# Editing a minibinder against a CheX-like domain

The target is a chemotaxis phosphatase CheX-like domain-containing protein from Synergistales, possibly one domain of a longer chain.

Target sequence: MADTATITKIVNSFAGALIGVCKNLGISAVLDKSEISPETKAPNNRAAALIGFVTSTVNGTIGLLADEQAFSEIVTTMSGGAVNPDFNDPLAMSAFGELTNMISGQAFIKFNEKEISITPPQLLTGEFIVAVPSAEDAVRSFTIPFKLDTGSKLYLVLALNA

Starting binder, 69 residues: DKERVIERLKKVFLGYNEEDIEFYDIRKEGDKWIVYARDKDRGYEWRIEYEPIPGHPNRFRVDIYEIRR

Modelled complex:
């Protein structure tokens, strides 16, 4: 199991990366401290992108989860309005996956590991996508809630394996 | 097949060890799979509707409904 310092470093790396990448794209994302809880389920998500990763010190899965408004804002902003933010549009889902890739890339730069392997994103749509908090002991899951300027919700879920 | 569906759904349950979730019912209904699962420790139960997207192996549709008692 990765130690507490490593876990703190990767969580902070990803949270900072999300804020920074979004800012560079013209998207203001702020941590929603009022929603932070070990039991946060990240409700109302319509889209998710899941990326698996392996480093020398920690392995796991990253999930970026968005409600409808956050997905629309992301797709519209990233495409300059050229892509319709429709969950059935492959280009819209690809843009959402690319945001997740950019966050992961920046987070691993901040994490400063030399041997990193990541998967392509798995892209999910639905009406009721939730992150479910783990039971104790073997896997640690961290749900980091963000709010966009529009009031829409974006969640970053890190599921870290021992 | 049923095993591949279960393997993919385990990845959707971020932060769970595979042994902490029991998938106790799985049925195919048309192009959808209806799956029931439970958290062995806390007793949470879910009804999951899963649909692969033809031609897009890294994309799928999923709805997860918590079953209240």
């Amino acid at each position: 199991m990765a130690d507490t310092a490593t876990i703190t470093k990767i969580v902070n790396s990803f949270a900072g990366a999300l804020i920074g990448v979004c800012k560079n794209l013209g998207i203001s994302a702020v941590l929603d401290k009022s929603e932070i809880s070990p039991e946060t389920k990240a409700p109302n998500n319509r889209a998710a992108a899941l990326i698996g990763f392996v480093t020398s010190t920690v392995n796991g899965t990253i999930g970026l989860l968005a409600d409808e408004q956050a997905f629309s804002e992301i797709v519209t902003t990233m495409s300059g309005g050229a892509v319709n933010p429709d969950f059935n549009d492959p280009l819209a889902m690809s843009a959402f996956g690319e945001l997740t890739n950019m966050i992961s890339g920046q987070a691993f730069i901040k994490f400063n590991e030399k041997e990193i392997s990541i998967t392509p994103p798995q892209l999910l749509t639905g009406e009721f996508i939730v992150a479910v908090p783990s039971a104790e002991d073997a896997v640690r899951s961290f749900t980091i809630p963000f709010k966009l300027d529009t009031g829409s919700k974006l969640y970053l879920v890190l599921a870290l394996n021992a | 097949d049923k095993e591949r569906v279960i393997e993919r759904l385990k990845k959707v349950f971020l932060g769970y060890n595979e042994e902490d979730i029991e998938f106790y019912d799985i049925r195919k209904e048309g192009d959808k799979w209806i799956v029931y699962a439970r958290d062995k420790d806390r007793g949470y139960e879910w009804r999951i509707e899963y649909e692969p997207i033809p031609g897009h192996p890294n994309r799928f549709r999923v709805d997860i409904y918590e079953i209240r008692r």

The target site includes a strand running from Q122 to T125, a long loop after it, and nearby strand residues such as L50 and V157. Helical P90 and M93 and acidic E136 and D137 also belong to it.

Every structure and outcome here is computed, with nothing measured. Each step edits the binder that is best so far, called the baseline, and only improvements carry forward. The starting design has no reliable placement on the target.

## Step 1: R61→K, D63→Y, I64→A

All three positions lie on the binder's fourth strand, with no known contacts. The predicted call: worse. The variant also lacks a dependable pose, so contacts cannot explain the decline.

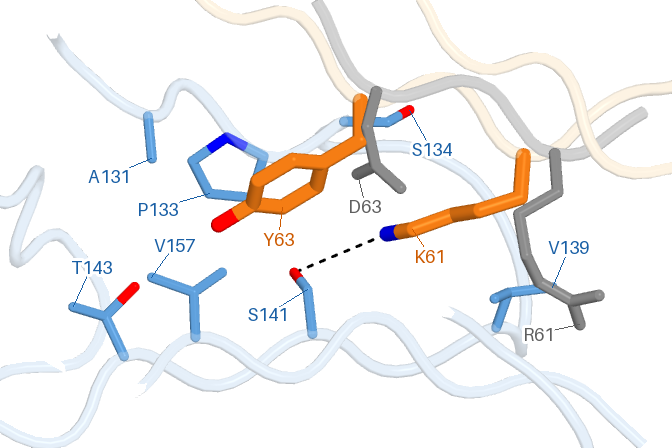
D63→Y and R61→K near target A131, P133 and V139, with old side chains gray, new ones orange and target residues blue. Only one of the repeated predictions is pictured each time, with dashes for its possible hydrogen bonds; some don't hold up in repeat predictions, and the text doesn't count them.

## Step 2: F13→Y, L14→F, R59→E

Binder loop residues F13 and L14 and fourth-strand R59 have no established partners. Against the target, this form is predicted to perform worse than the baseline. Larger loop side chains and a reversed charge leave the placement unresolved.

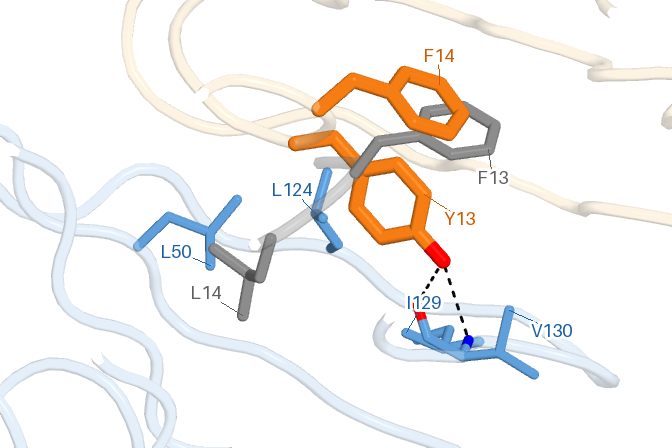
L14→F and F13→Y near target L50, L124, I129 and V130.

## Step 3: L14→T, Y16→L, Y44→Q

These edits shrink binder loop residues L14 and Y16 and remove a ring from the third strand, all without known contacts. Set against the baseline, the variant is a weaker predicted binder. Again there is no pose to interpret.

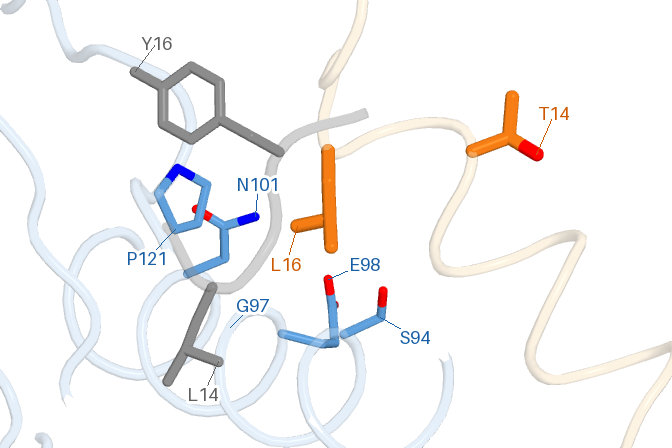
L14→T and Y16→L near target S94, E98 and P121.

## Step 4: H56→F, R59→T, D63→N

Binder H56 sits in the loop before the fourth strand, which carries R59 and D63. None has a defined partner. Our model estimates that the edits boost binding, and they enter the baseline.

A credible pose appears. Binder F56 rests on target P90, T59 lies against target M93 and L123, and N63 hydrogen-bonds to the backbone of target E127 while touching F128. The binder's fourth strand pairs with the target's through backbone hydrogen bonds. Phenylalanine plausibly suits a nonpolar proline ring, threonine favors strands, and asparagine can donate a hydrogen bond where aspartate cannot. Their separate contributions are unknown.

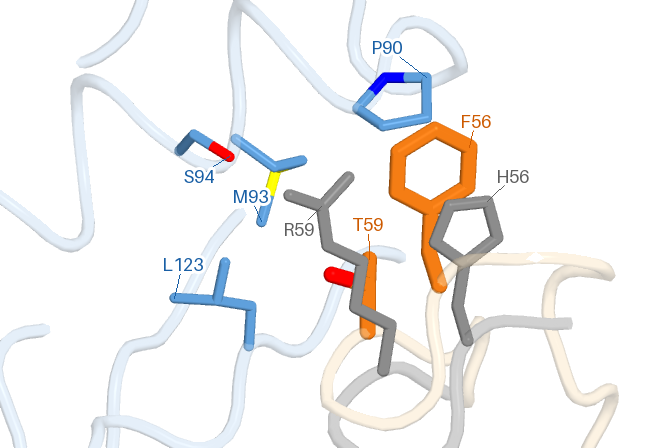
R59→T and H56→F with target P90, M93, S94 and L123.

## Step 5: V12→L, R42→L

V12, in the binder's first helix, touches target L124, and binder loop residue R42 touches target A135. The predicted binding call is a large loss. The pose becomes unreliable. Leucine may fit poorly in valine's space, or losing arginine's charge may matter.

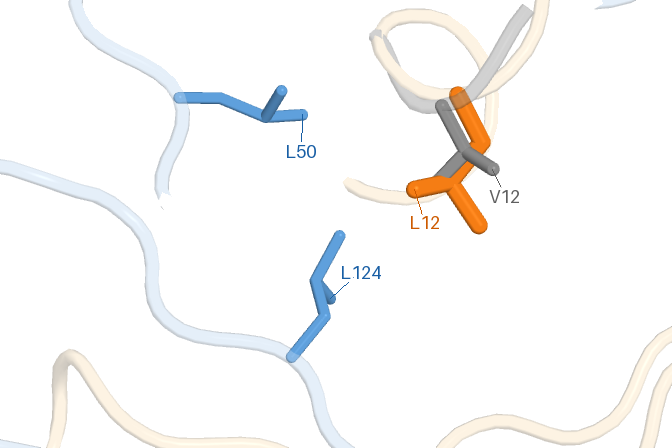
V12→L with target L50 and L124.

## Step 6: N58→D, T59→K, F60→P

Binder N58 bonds backbone to backbone with target L123, and T59 contacts target M93 and L123. Binder F60 pairs with target L123 and T125 and leans on L124. The expected effect on the binder's hold: much looser.

No trustworthy pose remains. Proline lacks the backbone NH used in strand pairing, making it a natural suspect, though the new charges could also hurt.

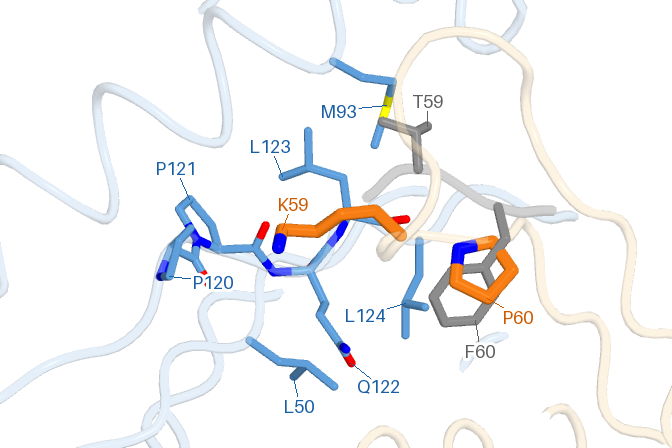
T59→K and F60→P overlaid on the earlier pose, with target M93, L123 and L124.

## Step 7: R42→N, F60→L, N63→L

Binder R42 touches target A135, F60 covers target L124 from within the paired strand, and N63 bonds to target E127's backbone. The computed call: far worse. The binder loses its defined placement. Leucine cannot reproduce N63's side-chain hydrogen bond and offers less surface than F60, so several costs may combine.

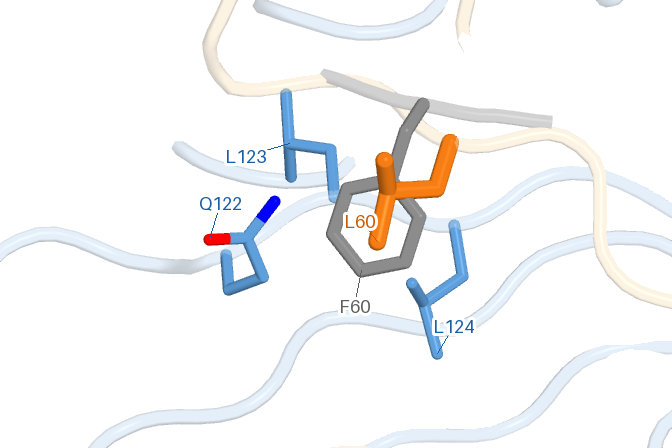
F60→L with target Q122, L123 and L124.

## Step 8: W46→V, F60→H

W46, on the binder's third strand, has no persistent target contact, while F60 lies over target L124. This form is predicted to perform far worse than the baseline, and its pose is uncertain. Histidine is probably too polar a partner for leucine, and removing tryptophan could disturb the binder's own core.

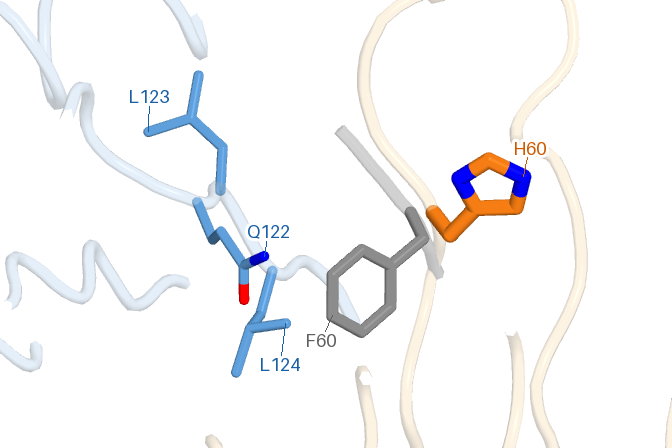
F60→H overlaid on the earlier pose, with target Q122, L123 and L124.

## Step 9: K11→D, Y16→P, N17→D

Binder helix residue K11 grazes target L50 and Q122. In the following loop, Y16 brushes target V132 and V139, and N17 rests on V139. The variant is a much weaker predicted binder, with no settled pose. Proline may distort the loop, and added negative charge may be unwelcome near the target's acidic residues.

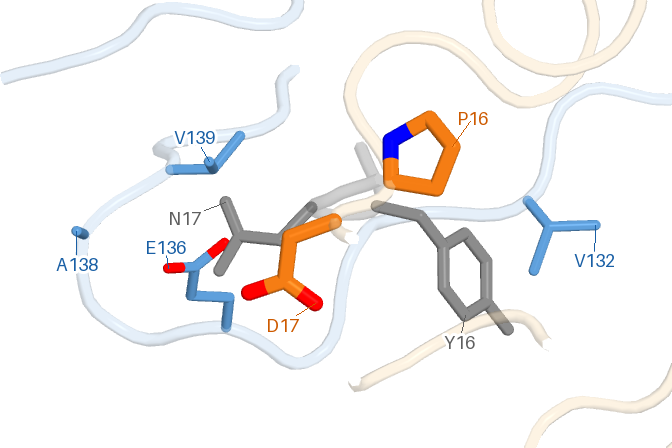
N17→D and Y16→P with target V132, E136 and V139.

## Step 10: L14→E, R42→F

Binder L14 nestles against target L50, T61, V157 and A159, while R42 touches target A135. Our model estimates that the edits sharply diminish binding, and it no longer places the binder reliably. Burying glutamate on this mostly hydrophobic patch would be costly, although R42→F may share the blame.

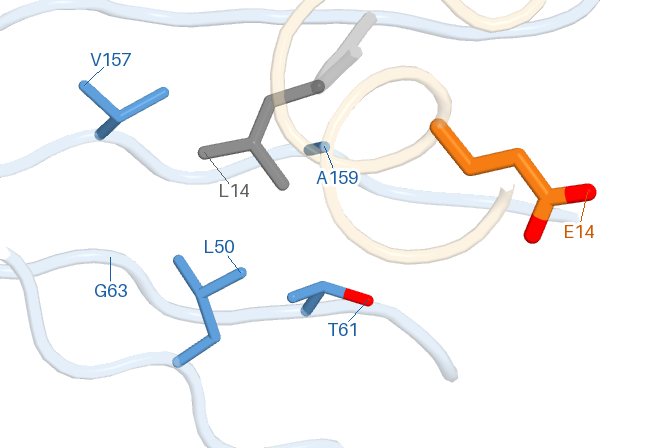
L14→E overlaid on the earlier pose, with target L50, T61, V157 and A159.

## Step 11: E18→I, D20→N, D39→N

Binder loop residues E18 and D20 and second-strand D39 make no lasting contact with the target. The predicted binding call is a gain, and the variant becomes the baseline.

The replacements make no lasting contact either. However, binder G15 gains a backbone hydrogen bond with target V139, and Y16 now lies against target A131. The effect looks indirect: removing negative charges may ease repulsion from target E136 and D137, or let the binder's loop settle differently.

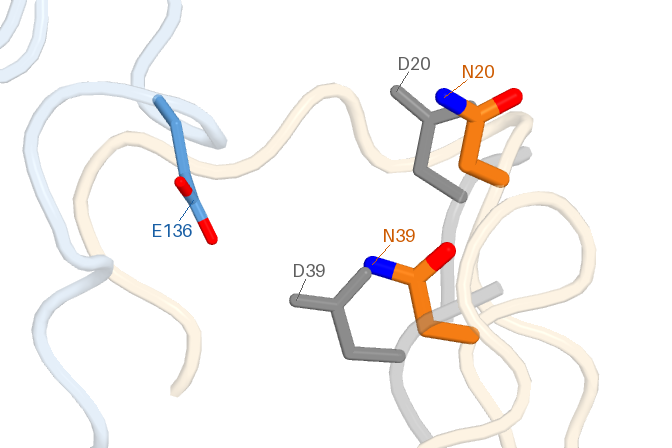
D20→N and D39→N with target E136.

## Step 12: G15→V, V62→L

Binder G15 makes that backbone bond with target V139. Fourth-strand V62 pairs with target T125 and contacts L124 and I129. The expected effect on the binder's hold: looser.

The pose shifts. Binder V15 occupies target L50, T61 and V157, while L14 leaves T61 and reaches V139. Binder V12 and F13 lose target A131, and L62 keeps only its backbone pairing. Valine seems to displace its neighbor, showing how new hydrophobic contacts can come at the expense of existing ones.

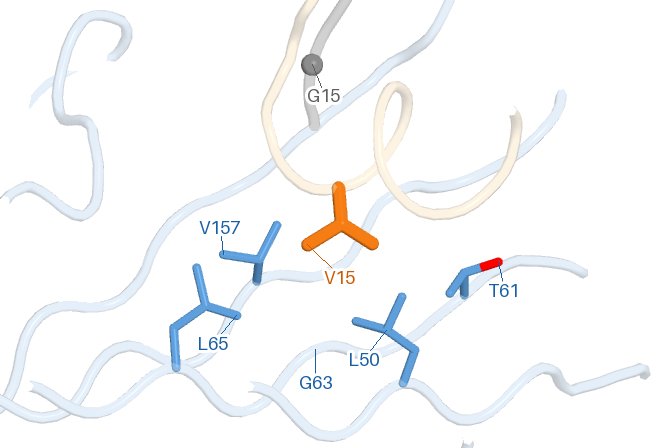
G15→V with target L50, T61 and V157, the old binder overlaid on the new pose.

## Step 13: I53→K, R61→E

Binder loop residue I53 only skims target P90. Fourth-strand R61 hydrogen-bonds to target N88 and lies against T125. The computed call: far better. Both edits join the baseline.

Binder K53 takes over the bond to target N88, and both K53 and E61 touch target T125. Binder F56 spreads onto target N88 and D89, and K11 bonds to target Q122. In exchange, binder V12 and V62 lose target L124, and T59 loses M93. Lysine may reach N88 from a better angle, perhaps steadied by the new glutamate, but neither edit is tested alone.

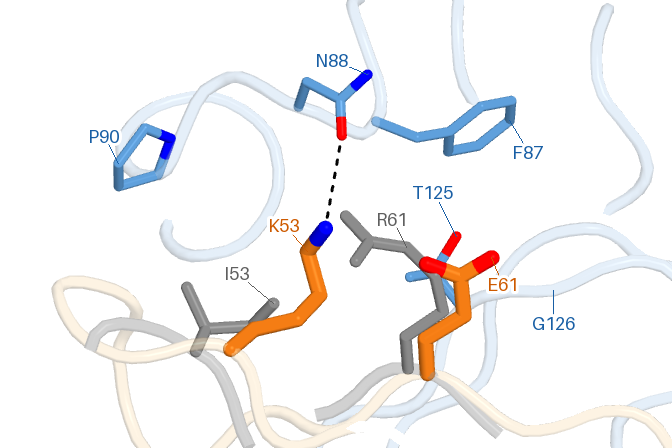
R61→E and I53→K with target N88, P90 and T125.

## Step 14: Y16→L, N17→W, R68→H

Binder Y16 now covers target A131, V132 and P133. N17 hardly reaches target V139, and R68, in the binder's tail, has no regular partner. This form is predicted to perform far worse than the baseline, without a dependable pose. Leucine may not replace the ring's broad surface, and tryptophan may crowd the loop.

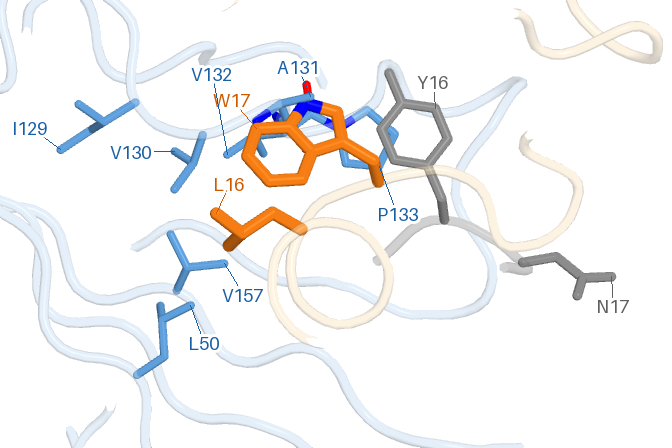
Y16→L and N17→W overlaid on the earlier pose, with target A131, V132 and P133.

## Step 15: V12→L, L14→A

Binder V12 and L14 both make backbone bonds with target A131, and L14's side chain meets target L50, V130 and V157. The variant is a much weaker predicted binder, and its placement is unclear. Alanine likely leaves that hydrophobic patch unfilled, though V12→L also featured in an earlier setback.

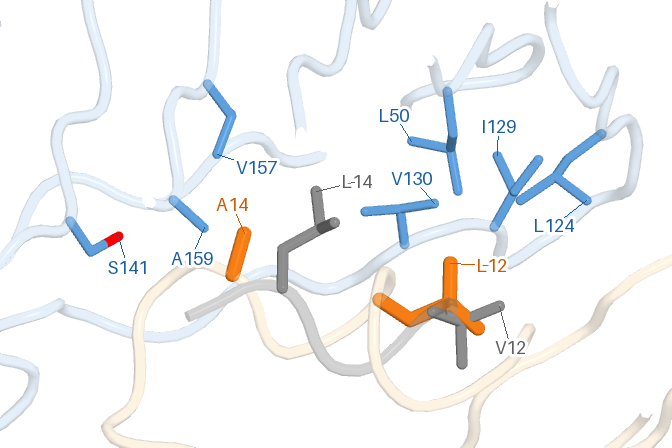
L14→A and V12→L with target L50, V130 and V157.

## Step 16: L14→A, F56→Y, R68→K

Binder L14 fills the same patch, F56 spans target N88, D89, P90 and M93, and R68 has no stable contact. Our model estimates that the edits greatly diminish binding, leaving no credible pose. A second loss with L14→A strengthens the case for leucine, but it prevents a fair judgment of tyrosine's added hydroxyl at position 56.

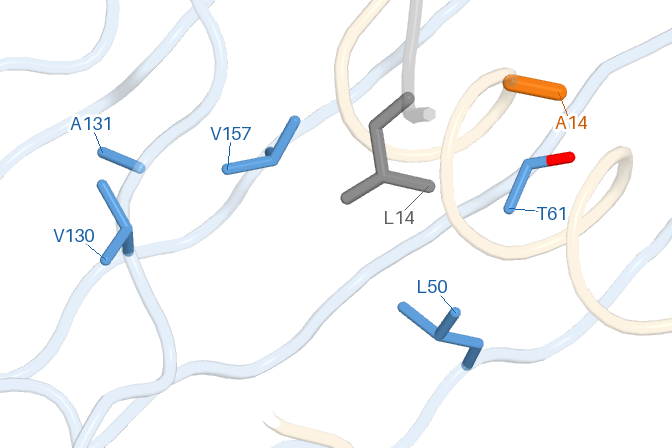
L14→A with target L50, V130, A131 and V157.

## Step 17: Y16→L, F60→L

Binder Y16 lies along target A131 to P133. Binder F60 contacts target Q122 and L124 and pairs with L123 and T125. The predicted binding call is a large loss.

The pose shifts, although binder L60 keeps all of F60's partners. Binder L16 moves to target L65 and I129 and bonds to V132's backbone. Binder L14 loses target L50, and K11 loses Q122. New contacts elsewhere do not compensate, suggesting that the aromatic rings help position the binder.

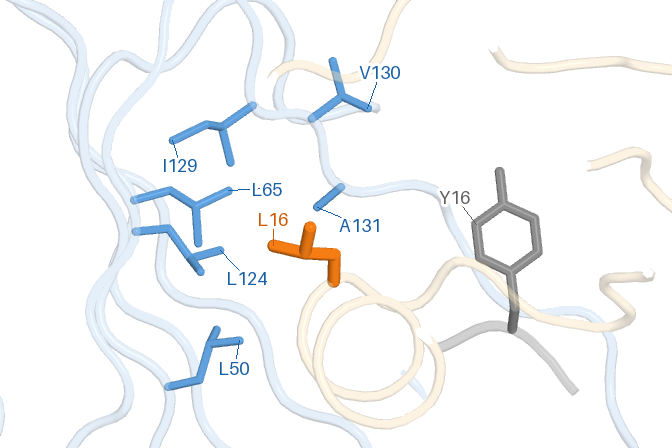
Y16→L with target L65, I129 and A131, the old binder overlaid on the new pose.

## Step 18: Y16→V, N17→V, R42→H

Binder Y16 covers target A131 to P133, N17 grazes target V139, and R42 now forms salt bridges with target E136 and D137. The expected effect on the binder's hold: much looser. No reliable pose survives. Histidine, shorter and mostly neutral, probably cannot maintain those bridges, and valine offers much less surface than tyrosine.

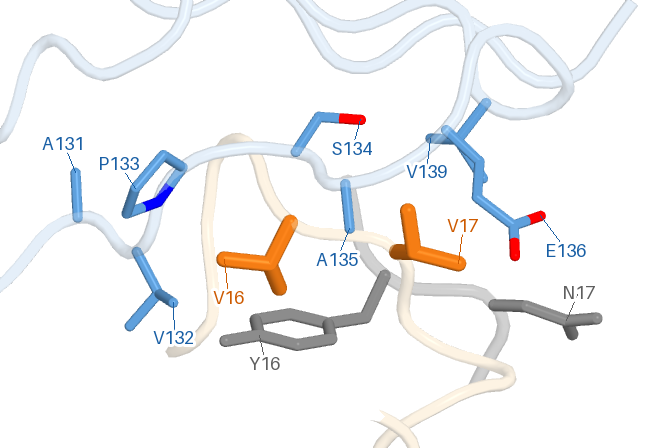
Y16→V and N17→V with target A131, V132, P133 and V139.

## Step 19: Y16→R, N58→D

Binder Y16 has the same partners. Binder N58, just before the fourth strand, donates a hydrogen bond to target P121's backbone, engages Q122 and pairs with L123. The computed call: far worse.

Binder R16 retains only target V132, and D58 only the pairing with target L123. Binder K11 loses target Q122, and P57 loses P90. Aspartate cannot donate to a backbone carbonyl, and flexible arginine is a poor stand-in for a ring, so both edits may contribute.

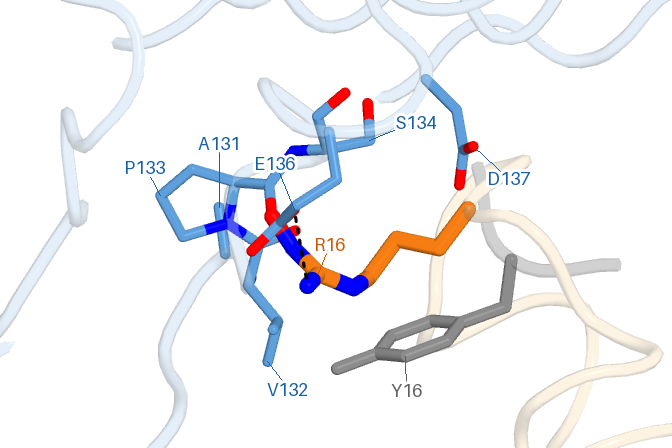
Y16→R with target A131, V132, P133 and E136.

## What the target wants from a binder

The best design overall comes from step 13 and is predicted to bind far better than the start, with a well-defined interface. It carries E18→I, D20→N, D39→N, I53→K, H56→F, R59→T, R61→E and D63→N.

Final binder: DKERVIERLKKVFLGYNIENIEFYDIRKEGDKWIVYARNKDRGYEWRIEYEPKPGFPNTFEVNIYEIRR

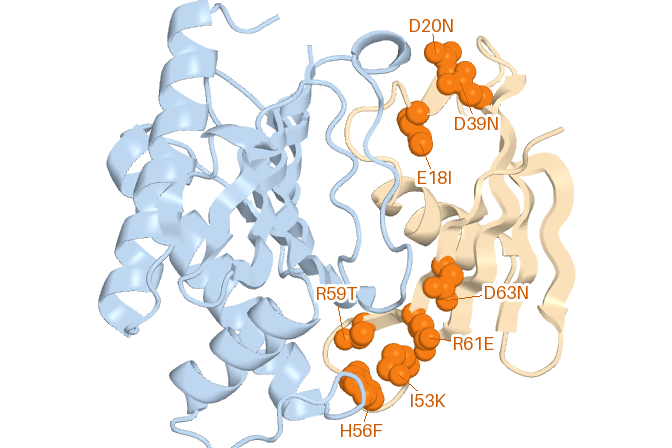
The final complex, with the target pale blue, the binder pale orange and side chains changed from the start as orange spheres.

The predictions favor a binder whose residues 58 to 64 pair with the backbone of target L123 to F128. Along this stretch they favor asparagine at 58 and 63 to bond with the target's backbone, threonine at 59 against target L123, and phenylalanine at 60 over target L124. Beside it, they favor F56 on target P90 and M93, and K53 with E61 near target N88 and T125.

In the binder's loop after the first helix, they favor leucine at 14 for target L50, V130 and V157, glycine at 15, and tyrosine at 16 along target A131 to P133. They also favor keeping V12, K11 for target Q122, and R42 for target E136 and D137, with fewer acidic residues on the binder's surface at 18, 20 and 39.

The modelled losses argue against proline in the pairing strand, a small or charged residue at 14, a side chain at 15, and giving up the rings at 16 and 60. Since every step combines edits, these single-position preferences remain inferences.